Substitutions in an antibody Fv against an archaeal molybdopterin synthase catalytic subunit

The target is the molybdopterin synthase catalytic subunit from Archaea: MIRVSNEDFNIDVETKALLKNHPEIGGLVNFVGVVRNVGYNKGVEKEAEFIEFECYEQMASKKLEELKNRAIEKFNIIDATLIHRIGTLKVGDNIVLIVVGAKHRKEAFLACEYLIDSLKEEVPIWKKEFSKDGSYWVEQH

The starting Fv, with each chain numbered sequentially: VH: QVQLVQSGAEVKKPGASVKVSCKAFGYNFTKYDLHWVRQAPGQGLEWVGWIYPHAGVTNYAQKFQGRVTMTRDTSISTAYMELSRLRSDDTAVYYCARAEYIVIYLGIWGQGTMVTVSS VL: DIQMTQSPSSVSASVGDRVTIACRASESISDQLNWYQQRPGKAPQLLIYAASNLHSGVPSRFSGSGSGTDFTLTINSLQPEDFATYYCQQRKRLSGTFGGGTKLEIK

Predicted starting complex, target first:
């Protein structure tokens, strides 16, 4: 399942949904990205206050679906869920959830790592990190 | 600069095996799939398989299942393709090529390795 | 397996001509098609990715179009260096299969 939304996600709900649909899953891995209290501005570490995520939702969803299908093919996993939040997020808020279901643990770990690394490079979601001194920067996520 | 450098030409007899190497320079070897593509003299491109070097995960064209093995040594950024039980119709140039991380196309190609199988 | 059918298998043309090469996939591949050029004795080189996007350094006389199952490579005003073999490749699957090639020959 793919979702790009400003709404938070529930890790338990999404995990159980994947398991319910696929009784053959023997290994499950999730990754949760969260907002840290630090960021970088021009290579200098600064205390972060919040992050804003922006994207063209149709394009981002298309790229996430392609990425999911590629990971299924590459690692022979059973299924995956990819959820990315958009809008304004505060320190400690959830950003991204990846849930991978596979027959065994090895491919679940490999696919999960591949998915988060590839998401950051291929999916056009931009972030603006706002520091407590009021400065900010923009980068492709 | 990013480049792939392959081992030299090989002459083999039918029934033998050949192992071609492909050394990567100028990028993170483990992050990109490496593809092997062959071309018989005067013929088109034929996909042989790929390897994902980080995990050693491979996928082979059905035609080569059971005869091809793709491996890598991440400590020296080198991929290998071994083809066994060679036949005369395995005579070809064998290329390694890097698939691009963002858009899956073969953007960086090795120079090719000629493998000649003759009795 | 996604089969890629390329036509024509060869084309004879003159410098300055406009040439069109077709590629058909056995199933929909959206825009996930690449075009390669191969000069004699050389490794293939990427021309176009994702059906219509020119790779860096590729002359603007090359263009690609299509979506779904039918794709076209067009070369406007052929130059001497364009006489080569052209291959399409689907990228919908990681097992990226190639078309049979189109040899572009000088007339």
């Amino acid at each position: 399942m793919i979702r790009v939304s400003n709404e938070d996600f529930n890790i338990d709900v999404e995990t159980k949904a994947l398991l319910k649909n696929h009784p053959e899953i023997g290994g499950l891995v999730n990754f949760v990205g969260v907002v840290r209290n630090v960021g970088y501005n021009k290579g200098v570490e600064k205390e972060a206050e919040f992050i804003e995520f922006e994207c063209y939702e149709q394009m981002a969803s298309k790229k996430l679906e392609e990425l999911k299908n590629r990971a299924i093919e590459k690692f022979n996993i059973i299924d995956a869920t990819l959820i990315h939040r958009i809008g304004t997020l505060k320190v400690g808020d959830n950003i991204v959830l990846i849930v991978v279901g596979a027959k065994h643990r090895k491919e679940a770990f490999l696919a999960c790592e591949y998915l988060i690394d590839s998401l950051k490079e291929e999916v056009p979601i931009w972030k603006k990190e706002f520091s407590k001194d009021g400065s900010y920067w923009v980068e492709q996520h | 600069q990013v480049q792939l450098v392959q081992s030299g030409a090989e002459v083999k007899k039918p029934g033998a095996s050949v192992k071609v190497s492909c050394k990567a320079f100028g990028y993170n070897f483990t992050k990109y799939d490496l593809h092997w593509v062959r071309q018989a003299p005067g013929q088109g491109l034929e996909w042989v398989g790929w390897i994902y070097p980080h995990a050693g995960v491979t996928n082979y064209a059905q035609k080569f299942q059971g005869r091809v093995t793709m491996t890598r040594d991440t400590s020296i950024s080198t991929a290998y393709m071994e083809l066994s039980r060679l036949r005369s119709d395995d005579t070809a140039v064998y290329y390694c090529a890097r698939a691009e991380y963002i858009v899956i196309y073969l953007g960086i190609w090795g120079q090719g390795t000629m493998v000649t199988v003759s009795s | 397996d996604i089969q890629m059918t390329q036509s024509p298998s060869s084309v004879s043309a003159s410098v300055g001509d406009r040439v069109t090469i077709a590629c058909r996939a056995s199933e929909s591949i959206s825009d996930q098609l690449n075009w390669y050029q191969q000069r004699p004795g050389k490794a293939p080189q990427l021309l176009i990715y994702a059906a219509s996007n020119l790779h860096s350094g590729v002359p603007s006389r090359f263009s690609g179009s299509g979506s779904g199952t039918d794709f076209t490579l067009t070369i406007n005003s052929l130059q001497p260096e364009d006489f080569a073999t052209y291959y399409c490749q689907q990228r919908k699957r990681l097992s990226g299969t190639f078309g049979g090639g189109t040899k572009l020959e000088i007339k």

All structures and binding outcomes described here are computed predictions, not measurements.

Step 1. Heavy Lys31 forms a salt bridge with target Asp117, and heavy Ile104 rests against target Arg70. What do heavy Lys31→Asn and Ile104→Asp do together?

Prediction: Predicted affinity falls, and the starting design remains the incumbent, the best so far. The variant cannot be placed reliably on the target, so its contacts are unknown.

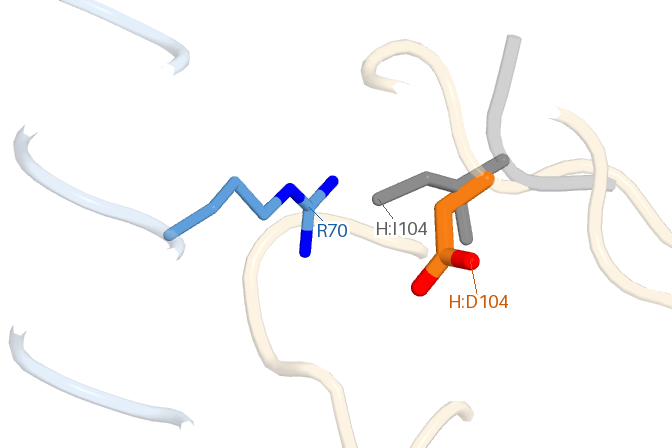
Heavy Ile104→Asp beside target Arg70, with the old side chain gray, the new one orange and the target's residues blue. Here and below, any dashes link polar atoms that lie close in one sampled model; the text goes by what most predictions agree on, which may be fewer bonds.

Step 2. What happens with heavy Lys31→Asn alone, at the CDR-H1 position that pairs with target Asp117?

Prediction: The substitution is expected to hurt, and the binding mode is uncertain. A neutral amide cannot form a salt bridge, which suggests that lysine's charge or reach matters here.

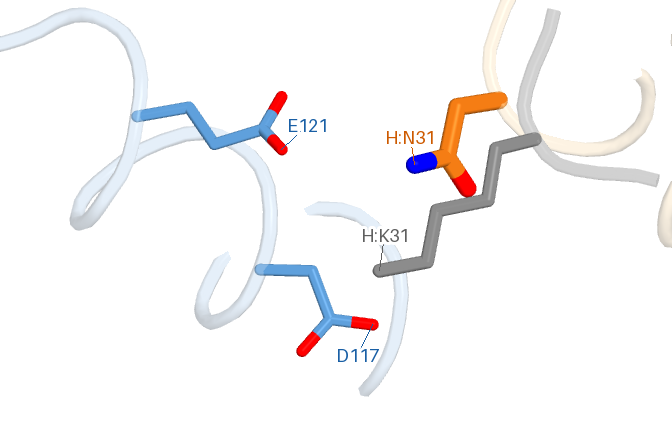
Heavy Lys31→Asn with target Asp117 and Glu121.

Step 3. Heavy Trp50 in CDR-H2 lies against target Lys74, while light Gln32 and Lys92 graze target Glu66 and Glu73, respectively. How does heavy Trp50→Gln fare with light Gln32→Arg and Lys92→Asn?

Prediction: Predicted affinity falls sharply, with no dependable model of the complex. Losing the broad ring against the target lysine is a plausible cause, but the light substitutions may contribute.

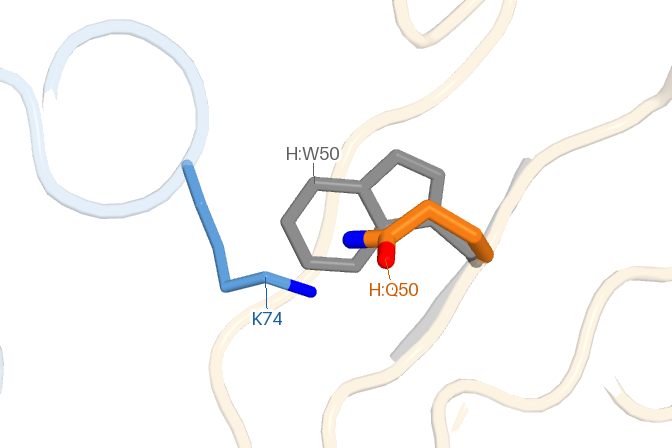
Heavy Trp50→Gln with target Lys74.

Step 4. Heavy Tyr52 contacts target Lys74, Phe75 and Tyr114. Light Leu94 nestles among target Arg70, Glu73 and Lys74, with a backbone hydrogen bond to that glutamate. What follows from heavy Tyr52→Trp and light Leu94→Arg?

Prediction: The pair is expected to hurt badly, and the Fv finds no clear placement. The larger ring may not fit, or the new arginine may be repelled by the target's basic residues.

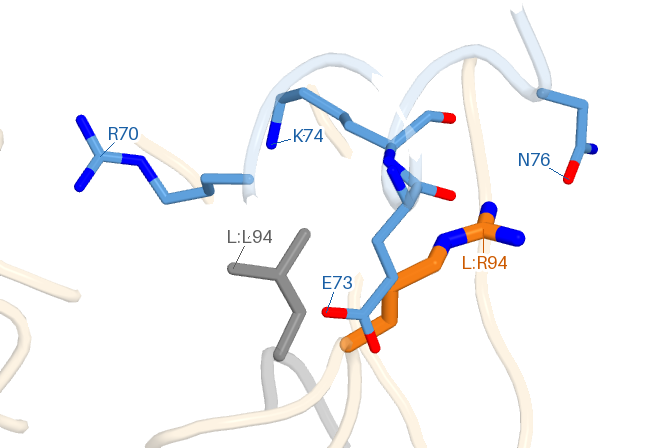
Light Leu94→Arg, overlaid on the incumbent's pose, with target Arg70, Glu73, Lys74 and Asn76.

Step 5. Light Arg93 in CDR-L3 lies along target Glu73 and forms a salt bridge with it. What does light Arg93→His do?

Prediction: Predicted affinity is about unchanged, and the incumbent stays. Histidine only brushes target Glu73, and heavy Ile104 loses its packing against target Arg70. This salt bridge therefore seems dispensable.

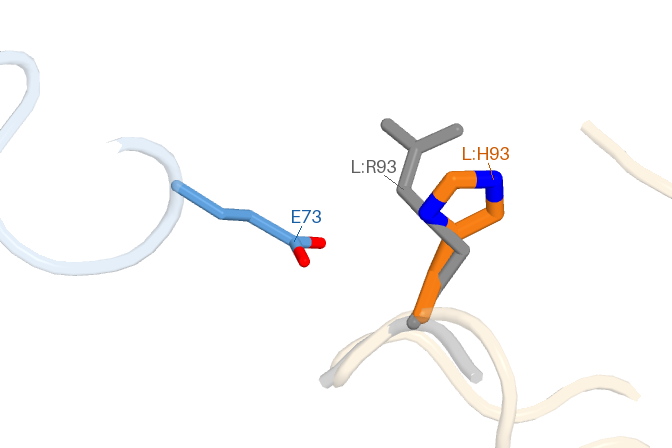
Light Arg93→His with target Glu73.

Step 6. Heavy Tyr52 and light Leu94 both meet target Lys74 and its neighbors, while light Ser30 has no steady partner. What comes of heavy Tyr52→Phe with light Ser30→Tyr and Leu94→Lys?

Prediction: There is a large fall in predicted affinity, and no contacts can be assigned confidently. As in step 4, a positive charge near target Arg70 and Lys74 is suspect, though it is not tested alone.

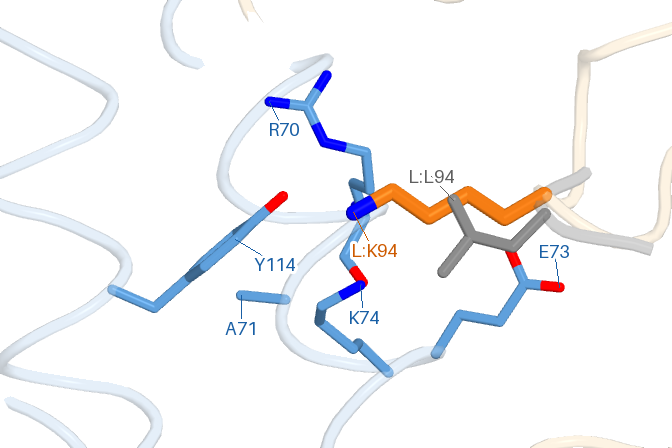
Light Leu94→Lys, overlaid on the incumbent's pose, with target Arg70, Ala71, Glu73, Lys74 and Tyr114.

Step 7. Heavy Tyr101 in CDR-H3 hydrogen-bonds to target Ser118 and lies against it and target Glu121. Light Arg91 makes no lasting target contact. What do heavy Tyr101→Gly and light Arg91→Gly do?

Prediction: Predicted affinity rises, and this variant becomes the incumbent. Heavy Gly101 merely grazes target Glu122, but light Gly91 and heavy Ile102 gain backbone hydrogen bonds to target Arg70, and the isoleucine now meets target Glu66 and Leu67. Removing two bulky side chains may let the loops settle against the target helix.

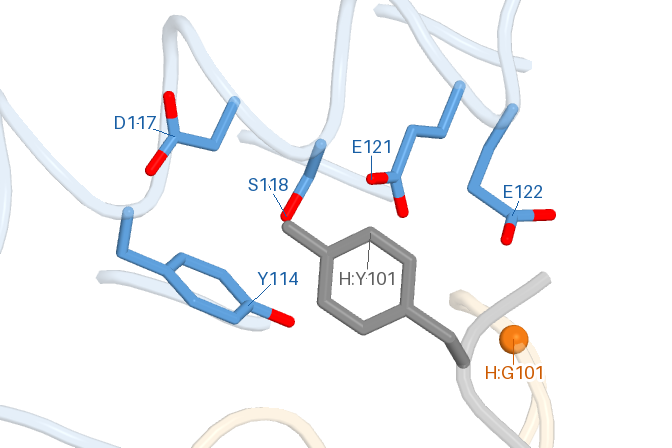
Heavy Tyr101→Gly with target Tyr114, Asp117, Ser118, Glu121 and Glu122.

Step 8. Heavy Ile104 in CDR-H3 leans on target Arg70. How does heavy Ile104→Leu fare?

Prediction: It is expected to help and is carried forward. Leucine touches target Arg70 only lightly, so the contacts do not explain the gain.

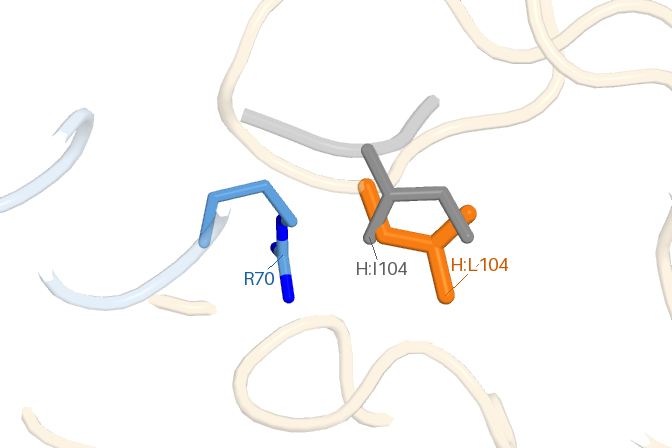
Heavy Ile104→Leu with target Arg70.

Step 9. Faint contacts link heavy Gly101 to target Glu122, light Asp31 to target Lys62, and light Lys92 to target Arg70 and Glu73. What results from heavy Gly101→Pro with light Asp31→Glu and Lys92→Asn?

Prediction: Predicted affinity falls. Heavy Pro101 gains a backbone hydrogen bond to target Tyr114, light Glu31 has no steady partner, and light Asn92 keeps the same faint contacts. Proline may restrict a loop that benefits from glycine's freedom, although its effect is not isolated.

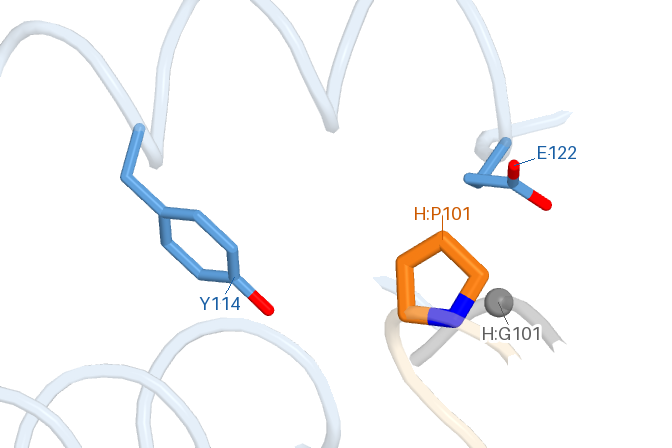
Heavy Gly101→Pro with target Tyr114 and Glu122.

Step 10. Heavy Asp33 forms a salt bridge with target Lys74, heavy His54 hydrogen-bonds to target Glu113, and light Leu94 sits among target Arg70, Glu73 and Lys74. What do heavy Asp33→Lys and His54→Ala do alongside light Leu94→Val?

Prediction: They are expected to hurt greatly, leaving no trustworthy pose. The charge reversal probably sets lysine against lysine, while the two smaller side chains may give up contact.

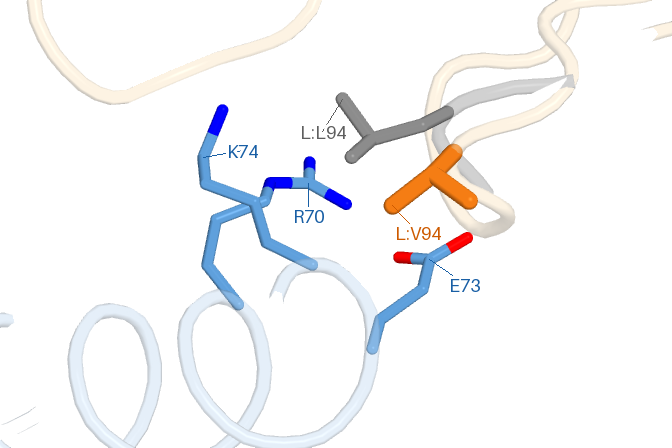
Light Leu94→Val, overlaid on the incumbent's pose, with target Arg70, Glu73 and Lys74.

Step 11. Light Gln32 in CDR-L1 skims target Glu66, while heavy Leu34 and light Gly96 have no steady target contact. How does heavy Leu34→Ile fare with light Gln32→Phe and Gly96→Ile?

Prediction: Predicted affinity rises, and all three enter the incumbent. Light Phe32 lies against target Glu66, while target Arg70 gains packing from heavy Leu104 and a backbone hydrogen bond from light Lys92. The ring may cover the glutamate's carbon stem. Neither isoleucine engages the target, but either could help shape the loops.

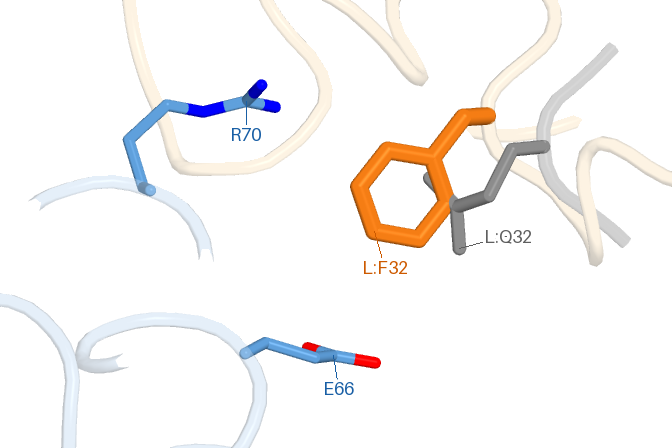
Light Gln32→Phe with target Glu66 and Arg70.

Step 12. Heavy His54 hydrogen-bonds to target Glu113. Light Arg93 now just brushes target Arg70 and Glu73, while light Leu94 presses against both and target Lys74. What follows from heavy His54→Arg with light Arg93→Gln and Leu94→Asn?

Prediction: Predicted affinity falls steeply. Heavy Arg54 forms a salt bridge with target Glu113, light Gln93 keeps its glancing contacts, and light Ser30 gains a hydrogen bond to target Lys62. Light Asn94 hydrogen-bonds to target Arg70 and Glu73 but packs only against the latter. The added polar bonds may fail to repay the lost hydrophobic packing.

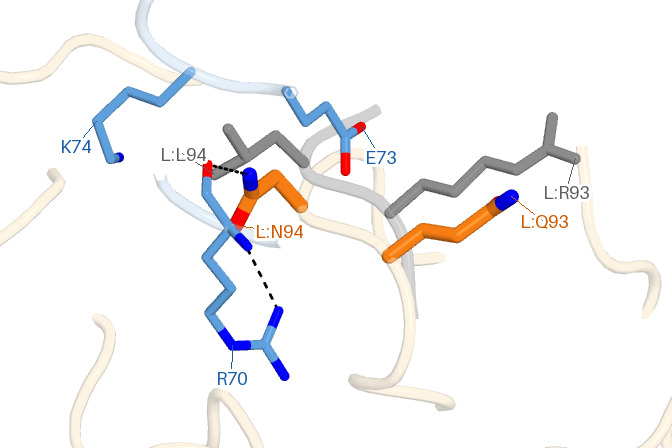
Light Leu94→Asn and Arg93→Gln with target Arg70, Glu73 and Lys74.

Step 13. Heavy Ile102 rests against target Glu66 and Glu122, and its backbone bonds to target Arg70. What does heavy Ile102→Asp do?

Prediction: This substitution is expected to hurt. Aspartate gains a salt bridge with target Lys63 but sits close to both glutamates. Target Arg70 loses its packing with heavy Leu104 and its backbone bonds from heavy position 102 and light Gly91 and Lys92. Charge repulsion probably unsettles the surrounding interface.

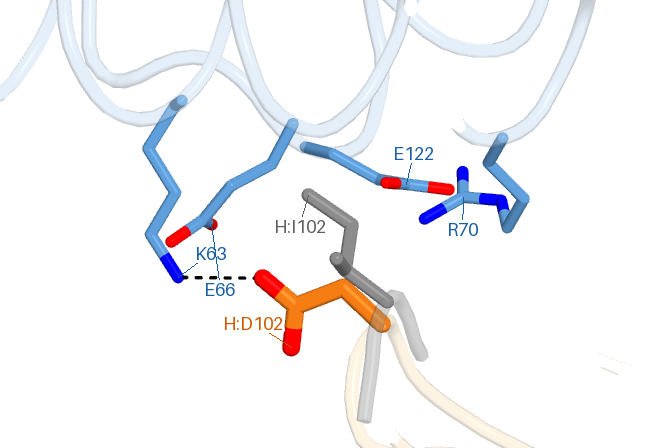
Heavy Ile102→Asp with target Lys63, Glu66, Arg70 and Glu122.

Step 14. Heavy Leu104 lies against target Arg70, and light Phe32 against target Glu66. What happens with heavy Leu104→Ile and light Phe32→Gln?

Prediction: Restoring these starting residues lowers predicted affinity. Isoleucine still meets target Arg70, but glutamine scarcely reaches target Glu66. Lost ring contact may matter, though step 8 suggests that the heavy substitution also has a cost.

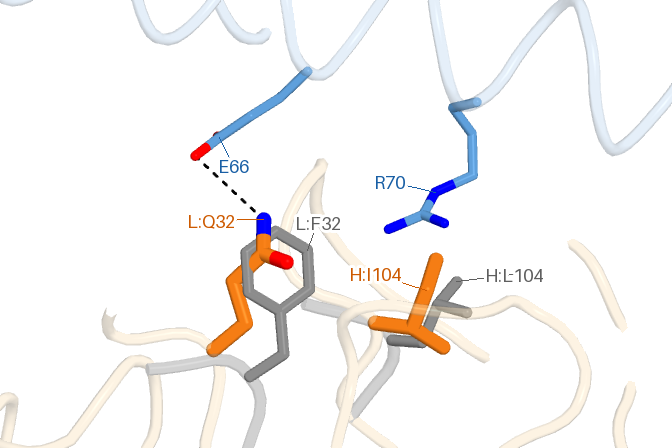
Light Phe32→Gln and heavy Leu104→Ile with target Glu66 and Arg70.

Step 15. Heavy Asp33 pairs with target Lys74, heavy Tyr52 covers target Lys74 and Phe75, and light Arg93 grazes target Arg70 and Glu73. What comes of heavy Asp33→Glu and Tyr52→Glu with light Arg93→Ala?

Prediction: The combination is expected to hurt severely, and the complex cannot be modelled with confidence. Glutamate is probably a poor replacement for an aromatic ring beside target Phe75, and lengthening heavy Asp33 may misalign its salt bridge.

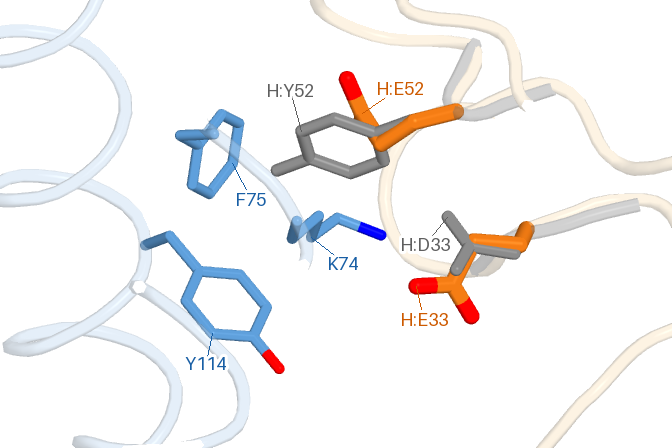
Heavy Tyr52→Glu and Asp33→Glu, overlaid on the incumbent's pose, with target Lys74, Phe75 and Tyr114.

Step 16. Heavy Glu100 has no steady target partner, and the backbone of light Gly91 bonds to target Arg70. How do heavy Glu100→Tyr and light Gly91→Asn fare?

Prediction: Predicted affinity falls. The tyrosine finds no lasting contact, and the asparagine keeps the backbone bond. Light Asp31 gains a salt bridge with target Lys62 but also approaches the like charge of target Glu66. These mixed changes give no clear explanation.

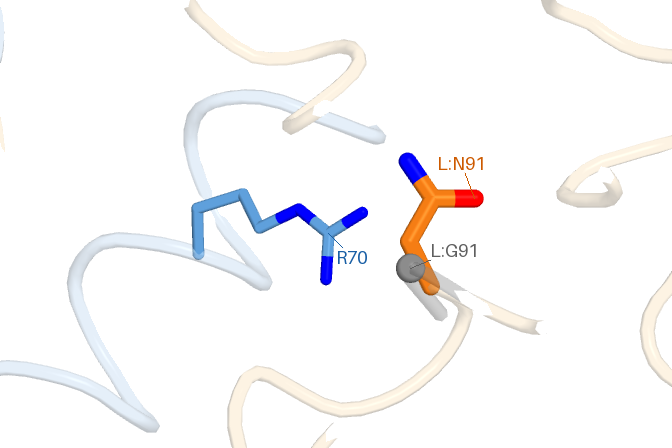
Light Gly91→Asn with target Arg70.

Step 17. Heavy His54 rests against target Glu113 and hydrogen-bonds to it, while heavy Asn28 and light Ile96 lack steady target contacts. What do heavy Asn28→Thr and His54→Lys do with light Ile96→Arg?

Prediction: They are expected to hurt considerably. Heavy Lys54 forms a salt bridge with target Glu113 without histidine's packing, and the other two new residues find no target partner. Target Arg70 gains a backbone bond from heavy Gly101 but loses those from light Gly91 and Lys92, perhaps because light Arg96 disturbs CDR-L3.

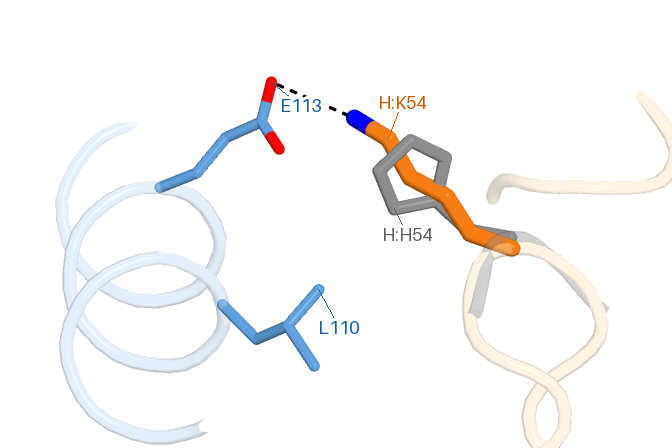
Heavy His54→Lys with target Leu110 and Glu113.

The best design overall is the incumbent from step 11, carrying heavy Leu34→Ile, Tyr101→Gly and Ile104→Leu with light Gln32→Phe, Arg91→Gly and Gly96→Ile. Its predicted affinity is far above that of the start, and its interface is modelled with moderate confidence.

Its sequence: VH: QVQLVQSGAEVKKPGASVKVSCKAFGYNFTKYDIHWVRQAPGQGLEWVGWIYPHAGVTNYAQKFQGRVTMTRDTSISTAYMELSRLRSDDTAVYYCARAEGIVLYLGIWGQGTMVTVSS VL: DIQMTQSPSSVSASVGDRVTIACRASESISDFLNWYQQRPGKAPQLLIYAASNLHSGVPSRFSGSGSGTDFTLTINSLQPEDFATYYCQQGKRLSITFGGGTKLEIK

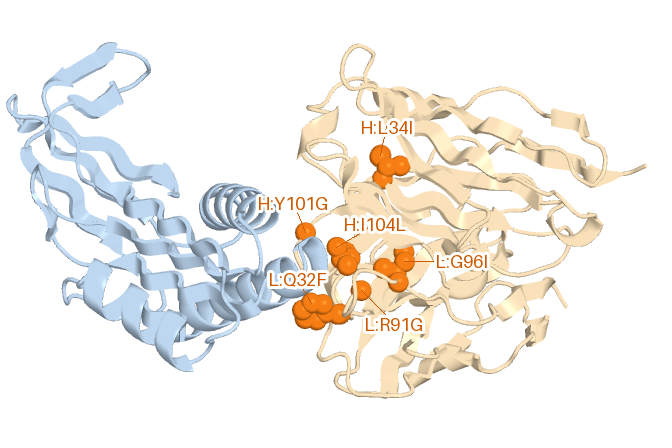
The whole final complex, with the target pale blue, the binder pale orange and side chains that differ from the start as orange spheres.

The predictions favor a binder that surrounds target Arg70 and Lys74. The arginine takes backbone hydrogen bonds from heavy Ile102 and light Gly91 and Lys92, with leucines packed against it at heavy 104 and light 94. The lysine pairs with acidic heavy Asp33 and lies against aromatic heavy Trp50 and Tyr52. Around this core, the favored design has nonpolar heavy Ile102 and light Phe32 against target Glu66, heavy His54 at target Glu113, and positive heavy Lys31, now paired with target Glu121. Glycines at heavy 101 and light 91 are favored as a pair.

The predictions argue directly against aspartate at heavy 102 and asparagine at heavy 31. From combined substitutions only, they also discourage polar or charged residues at light 94 and replacement of heavy Asp33, Trp50, Tyr52 or His54. An added salt bridge is not expected to help when it comes at the cost of packing or of the backbone bonds to target Arg70.